# Engineering an antibody Fv against CyaY

The target is the iron-sulfur cluster assembly protein CyaY from Thiomonas.

Target sequence: MSDTLDDTRYLQIAEQAMAAIEAAADAADLDSKRDGSVLRLELDSGDQVIINLQQPTHQVWLASRAGAHHFVWSGSHWCDTRTGETLGAALHRVMQTLDAPSLDLPTL

Starting Fv, with its heavy (HC) and light (LC) chains each numbered sequentially: VH: QVQLVQSGAEVKKPGASVKVSCKASGYTNTYYTINWVRQAPGQGLEWMGDIFFEFDYFQYDKKFQGRVTMTRDTSISTAYMELSRLRSDDTAVYYCARDEPFSEDLPGLDVWGQGTTVTVSS VL: DIQMTQSPSFLSASVGDRVTITCRASQGIYKALAWYQQKPEKAPKRLIYAASYLASGVPSRFSGSGSGTEFTLTISSLQPEDFATYYCQQNFGSYYTFGQGTKLEIK

In silico complex, binder last:
Amino acid sequence: MSDTLDDTRYLQIAEQAMAAIEAAADAADLDSKRDGSVLRLELDSGDQVIINLQQPTHQVWLASRAGAHHFVWSGSHWCDTRTGETLGAALHRVMQTLDAPSLDLPTL
Amino acid sequence: QVQLVQSGAEVKKPGASVKVSCKASGYTNTYYTINWVRQAPGQGLEWMGDIFFEFDYFQYDKKFQGRVTMTRDTSISTAYMELSRLRSDDTAVYYCARDEPFSEDLPGLDVWGQGTTVTVSS
Amino acid sequence: DIQMTQSPSFLSASVGDRVTITCRASQGIYKALAWYQQKPEKAPKRLIYAASYLASGVPSRFSGSGSGTEFTLTISSLQPEDFATYYCQQNFGSYYTFGQGTKLEIK
Repeated sequence: MSDTLDDTRYLQIAEQAMAAIEAAADAADLDSKRDGSVLRLELDSGDQVIINLQQPTHQVWLASRAGAHHFVWSGSHWCDTRTGETLGAALHRVMQTLDAPSLDLPTL
Repeated sequence: QVQLVQSGAEVKKPGASVKVSCKASGYTNTYYTINWVRQAPGQGLEWMGDIFFEFDYFQYDKKFQGRVTMTRDTSISTAYMELSRLRSDDTAVYYCARDEPFSEDLPGLDVWGQGTTVTVSS
Repeated sequence: DIQMTQSPSFLSASVGDRVTITCRASQGIYKALAWYQQKPEKAPKRLIYAASYLASGVPSRFSGSGSGTEFTLTISSLQPEDFATYYCQQNFGSYYTFGQGTKLEIK
């Protein structure tokens, strides 16, 4: 499935995802910190969940001790390049695996 | 200047194990992966797996599943690759290479170690 | 798994020639492709990332192009130091797969 986004549109959609994740983390009373293209969620356990923008390849990356994943824009959702899982579903599963609060991510 | 310096050459017998180290110097941020890539004599590059330094998360190519272990020690900025039950066809140069996934413009293996020759012979 | 196939496997050329090496992915990978140069007994060196971006310190005679499944590396005017083996590599799926390599030799 080809990526038809230009860089400006990629950044708009990717930044919307980052903002949604930040807002969901705040609502769940989790510490989050944004530094450039990197968003870090710090869990009570000391685990971190990291979301990063990969502009040259038009991807969003998710990493934690539960795994590392690359996501591409499908036209409606960020989808895992290997499984097709949406970014929202992946974050839900990661938070569950790490025994952390659920994130309310209805649009991801 | 970021460098990856690997341990020295090894000569092993079939059935033994080898553990290769890869020390990062010059920049110690932990948000990178160390990838292990081998090259048999006269052959191409073969990815074996990687380890994410910050999370101690690892993955292995299925060809090496069950024989390879990748670890790291963040206190000395060093990654390790151990390959067990060695065979003669494991004779190769073993490279470590760094990817910085949290750099917005640098996907891929931009820093490589010098390589470690492992020779497996009877 | 995503497989990468290079062509040709061997290429013979003269200094000053223009050279094109191709790499094909077994599925669409957008621009998640890098090119490496390897000289005998040396570690590989990254030339191109994200299909078309030149890595720091790489001469401008190297260029990359492509998207989806087909990619090319072009050397516009070969120099003596360019005789080496070239590898493509994908990182679309959070793991790496290399092409089998293209050995570029002096004609």

Every structure and binding outcome described here is computed rather than measured.

## Round 1: HC Pro107 and LC Ser94

With HC Pro107→Leu/LC Ser94→Glu introduced, predicted affinity falls, so the starting design remains the parent, the best design so far. LC Glu94 packs against target His70 and forms a salt bridge with Arg82, but lies near the like-charged Asp80. HC Leu107 finds no steady partner, and two hydrogen bonds and a packing contact disappear elsewhere. Neither mutation can be blamed individually.

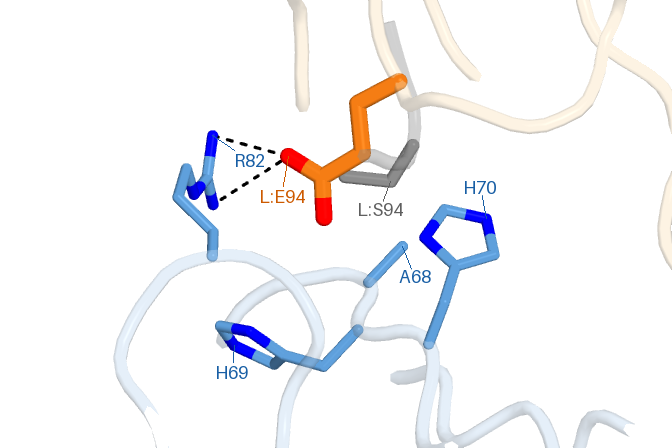
LC Ser94→Glu, with the old side chain gray, the new one orange, and target Ala68, His69, His70 and Arg82 blue. In every panel, a dashed line is a polar contact in that particular model; the text follows the consensus of the predictions, so the two can differ.

## Round 2: HC Glu54 and Phe55

Against the parent, HC Glu54→Thr/Phe55→Tyr is predicted to give a poorer binder. HC position 54 makes no lasting contact either way. HC Phe55 covers target Gln48, Ile50, Ala63, Ser64 and Arg65, whereas tyrosine keeps only Ala63 and Ser64. Its hydroxyl may suit this partly nonpolar patch poorly, although the paired mutations leave that uncertain.

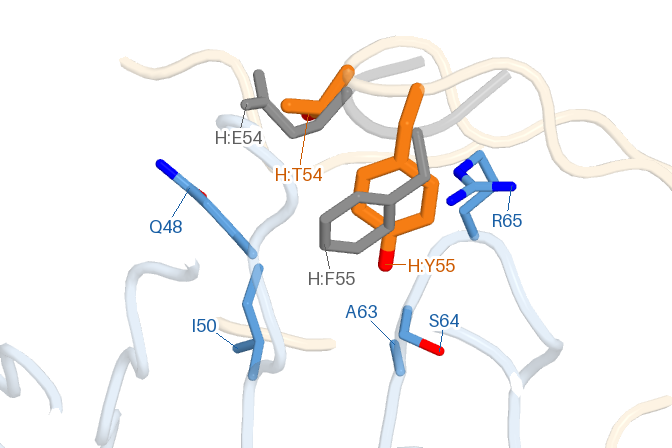
HC Glu54→Thr/Phe55→Tyr with target Gln48, Ile50, Ala63, Ser64 and Arg65.

## Round 3: HC Tyr57

In the HC Tyr57→Asp variant, the modelled interaction is greatly weakened. Tyrosine lies along target Arg65, Ala66 and Gly67, but aspartate reaches only Gly67, and HC Phe52 loses target Ala63. A short, charged side chain probably covers too little surface to repay the cost of shedding water.

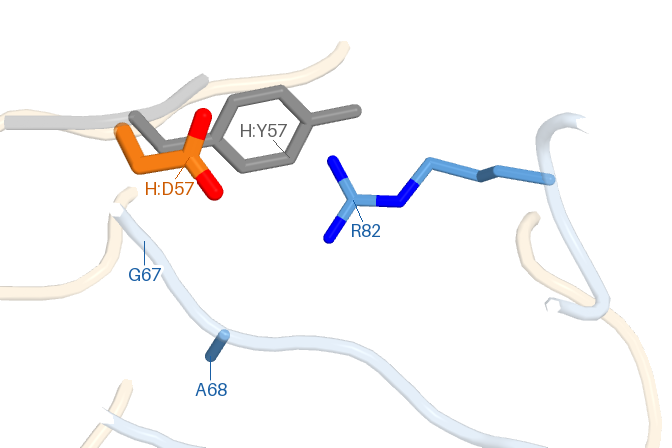
HC Tyr57→Asp near target Gly67, Ala68 and Arg82, with the old binder superimposed on the new pose.

## Round 4: LC Ser94

The LC Ser94→His variant is predicted to bind worse. Serine only grazes target Ala68, His70 and Arg82, while histidine settles against His70. This added packing does not explain the decline.

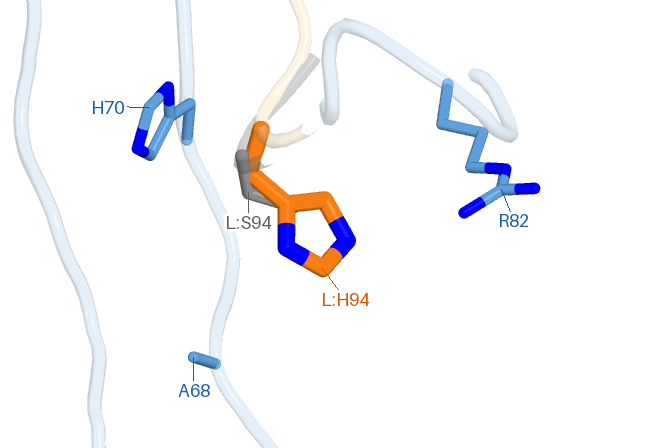
LC Ser94→His beside target Ala68, His70 and Arg82.

## Round 5: HC Phe52 and LC Tyr30

With HC Phe52→Ile/LC Tyr30→Lys introduced, computed affinity drops. Isoleucine gives up the packing against target Ala63. Lysine reaches target Val72 but abandons tyrosine's contacts with Asp3, Thr57 and His58, including a hydrogen bond to His58. Losing either aromatic ring could be responsible.

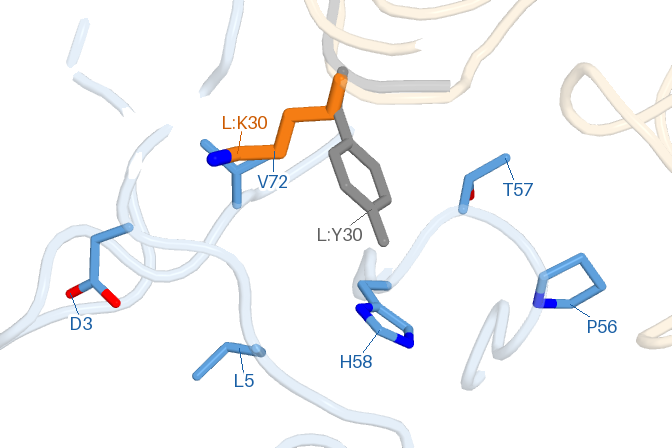
LC Tyr30→Lys with target Asp3, Thr57, His58 and Val72.

## Round 6: LC Ala50

Relative to the parent, LC Ala50→Asp is predicted to leave a far poorer binder. Alanine's methyl group rests against target Pro56, a nonpolar contact that a carboxylate would plausibly disrupt. The variant cannot be placed reliably on the target, so its contacts are unknown.

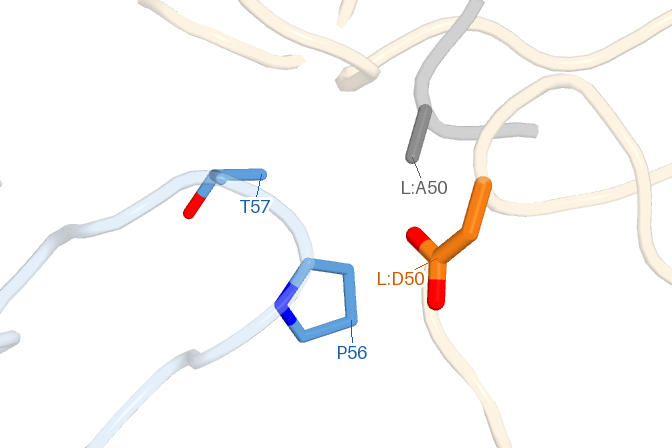
LC Ala50→Asp with target Pro56 and Thr57.

## Round 7: HC Phe52 and Tyr57

In the HC Phe52→Val/Tyr57→Phe variant, the predicted interaction weakens. Valine loses target Ala63, and HC Phe57 retains target Gly67 but not Arg65 or Ala66. As in round 5, a smaller branched residue seems unable to match the reach of HC Phe52, though neither round isolates that change.

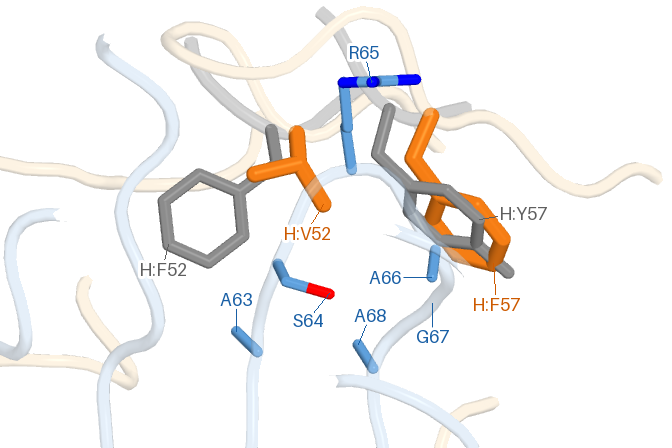
HC Phe52→Val/Tyr57→Phe along target Ala63 through Ala68.

## Round 8: LC Tyr30

The LC Tyr30→Phe variant is expected to bind about as well as the parent, which is retained. The ring still meets target Thr57 and His58, while the Asp3 contact and the hydrogen bond to His58 vanish. The hydroxyl therefore appears dispensable.

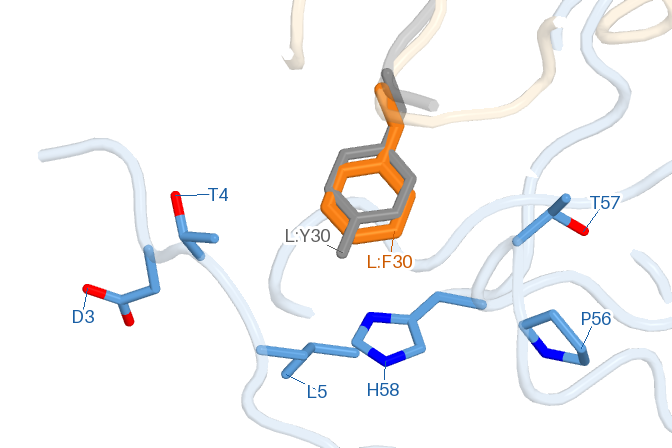
LC Tyr30→Phe near target Asp3, Thr57 and His58.

## Round 9: LC Phe92

With LC Phe92→Tyr introduced, predicted affinity rises, and this variant becomes the parent. Both residues pack against target Val72 and Thr81 and make backbone hydrogen bonds to Gln59 and His70. The new contact is a hydrogen bond from LC Ser94 to the backbone of target Ala68, suggesting an indirect benefit through the seating of the binder loop.

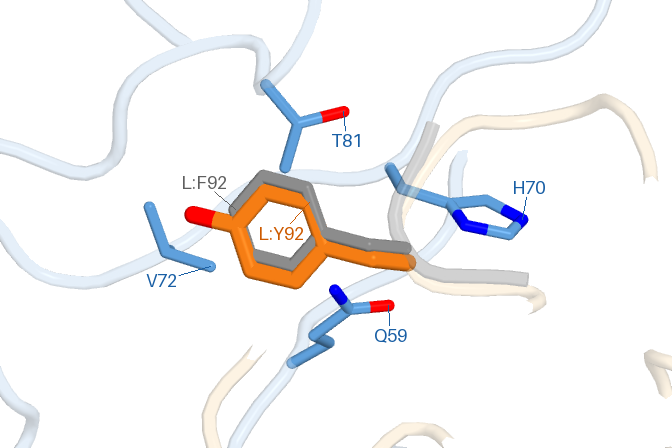
LC Phe92→Tyr with target Gln59, His70, Val72 and Thr81.

## Round 10: HC Phe55

Against the new parent, HC Phe55→Glu is predicted to give a much poorer binder. Glutamate forms a salt bridge with target Arg65 and touches Ala66, but leaves Gln48, Ile50, Ala63 and Ser64. LC Ser94 also switches its hydrogen bond from target Ala68 to Arg82. One charge pair apparently cannot replace the ring's broad packing.

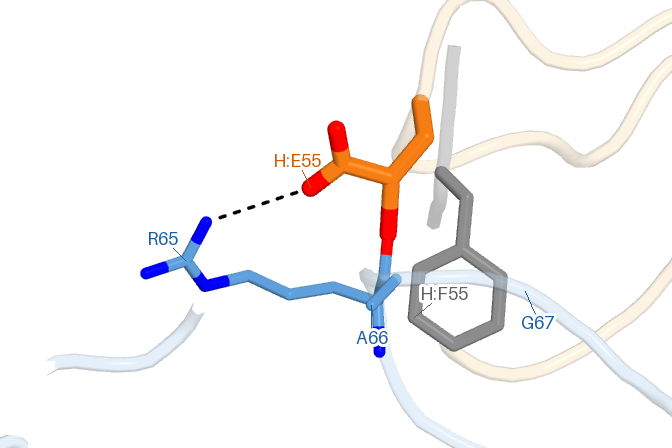
HC Phe55→Glu near target Arg65, Ala66 and Gly67, with the old binder superimposed on the new pose.

## Round 11: LC Tyr92

In the LC Tyr92→Thr variant, the computed interaction is sharply weakened. Threonine keeps the backbone hydrogen bond to target Gln59 but loses His70, Val72 and Thr81. Backbone bonds from HC Pro101 to target Asn52 and from LC Asn91 to target His70 also break, and HC Phe55 leaves target Ile50. An aromatic ring here probably steadies the wider interface.

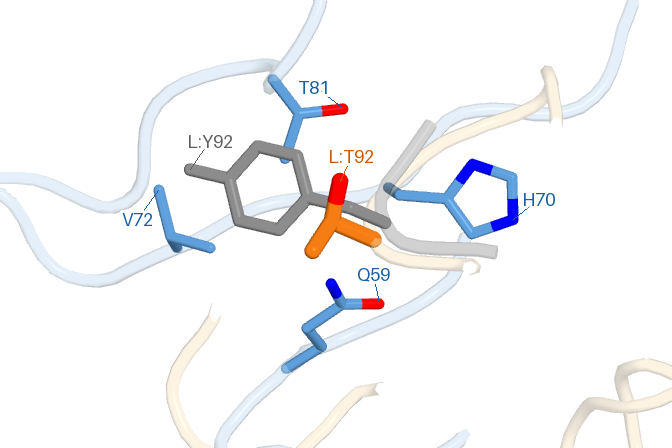
LC Tyr92→Thr with target Gln59, His70, Val72 and Thr81.

## Round 12: HC Tyr57 and LC Asn91

The HC Tyr57→Gln/LC Asn91→Arg variant is predicted to bind about as well as the parent and is not carried forward. Glutamine exchanges packing at target Ala66 for Ala68, keeps Gly67 and hydrogen-bonds to the Arg65 backbone. LC Arg91 loses the backbone bond to target His70. Among other shifts, LC Lys31 gains a backbone bond to target Pro56. Gains and losses may cancel.

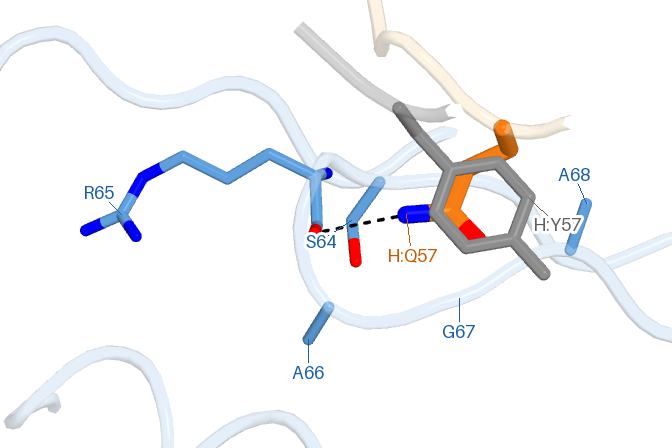
HC Tyr57→Gln along target Ser64 through Ala68.

## Round 13: LC Ala32 and Ser94

With LC Ala32→Glu/Ser94→Val introduced, predicted affinity falls steeply. In the parent, alanine sits against target Thr57, while serine touches His70 and bonds to the Ala68 backbone. Glutamate may crowd its site, and valine lacks serine's hydroxyl, but no dependable model of the complex emerges to test either idea.

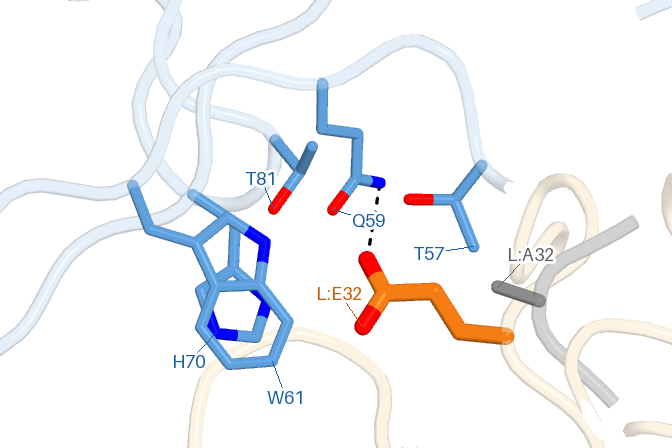
LC Ala32→Glu with target Thr57, Gln59, Trp61, His70 and Thr81.

## Round 14: LC Lys31

Compared with the parent, LC Lys31→Leu is predicted to make a far poorer binder. Both side chains merely brush target Pro56 and Thr57. LC Ser94 loses its hold on target Ala68 and His70, but the local contacts do not explain so large a penalty.

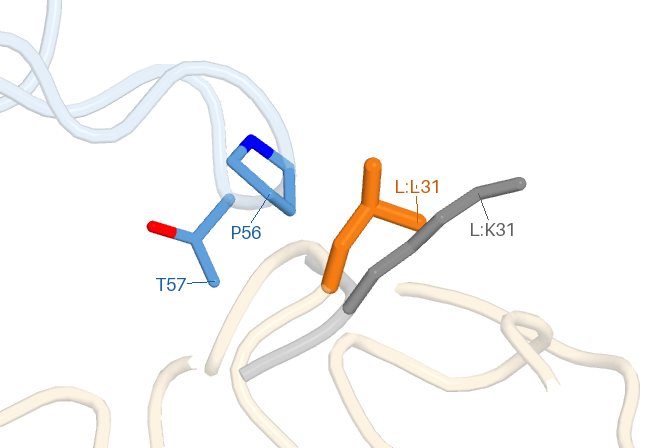
LC Lys31→Leu beside target Pro56 and Thr57.

## Round 15: HC Pro101 and LC Ser94

In the HC Pro101→Phe/LC Ser94→Glu variant, the predicted interaction is strengthened, and both mutations are kept. Phenylalanine preserves proline's packing against target Trp61 and backbone bond to Asn52, loses the bond to Gln54, and extends over Ile50 and Ala63. HC Phe102 shifts from target Asn52 and Ala63 to Val38.

LC Glu94 trades the bond to target Ala68 for a salt bridge with Arg82, again near Asp80. Because this glutamate also appears in the weaker prediction of round 1, the new ring is a tempting explanation. However, the parents differ, and neither mutation is tested alone.

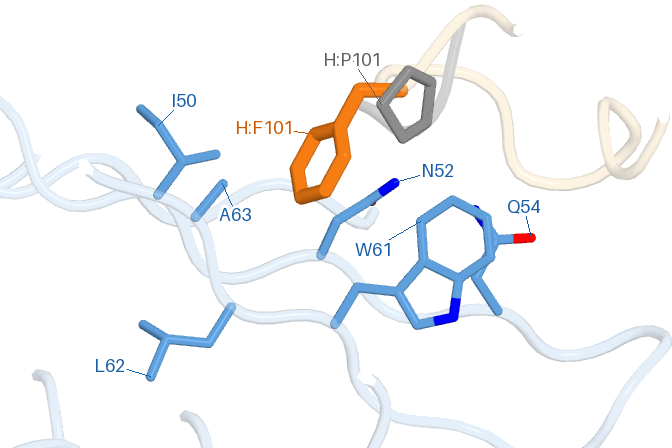
HC Pro101→Phe with target Ile50, Asn52, Gln54, Trp61 and Ala63.

## The final design

The best design by prediction combines HC Pro101→Phe/LC Phe92→Tyr/LC Ser94→Glu, and its interface is modelled with confidence.

Final sequence: VH: QVQLVQSGAEVKKPGASVKVSCKASGYTNTYYTINWVRQAPGQGLEWMGDIFFEFDYFQYDKKFQGRVTMTRDTSISTAYMELSRLRSDDTAVYYCARDEFFSEDLPGLDVWGQGTTVTVSS VL: DIQMTQSPSFLSASVGDRVTITCRASQGIYKALAWYQQKPEKAPKRLIYAASYLASGVPSRFSGSGSGTEFTLTISSLQPEDFATYYCQQNYGEYYTFGQGTKLEIK

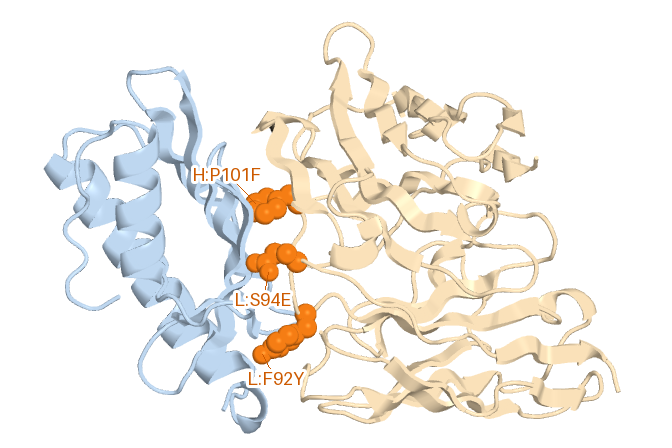
The final complex, with the target pale blue, the binder pale orange and side chains that differ from the start as orange spheres.

## What CyaY wants from a binder

The predictions favor aromatic coverage of the target's strands around Ile50, Trp61 and Ala63, supplied by phenylalanines at HC 52, 55, 101 and 102. They also favor a ring at LC 92, preferably tyrosine, against target Val72 and Thr81, with backbone hydrogen bonds to Gln59 and His70.

Around target Pro56 to His58, the favored designs keep alanines at LC 32 and 50, while either tyrosine or phenylalanine serves at LC 30. HC 57 suits tyrosine, with glutamine tolerated alongside LC Arg91. LC 94 accepts serine or, in the final combination, glutamate paired with target Arg82.

The predictions argue most strongly against acidic residues at HC 55, HC 57 and LC 50, threonine at LC 92, leucine at LC 31, and the LC Glu32/Val94 pair. In these models, a new salt bridge is a poor trade when it costs broad aromatic packing.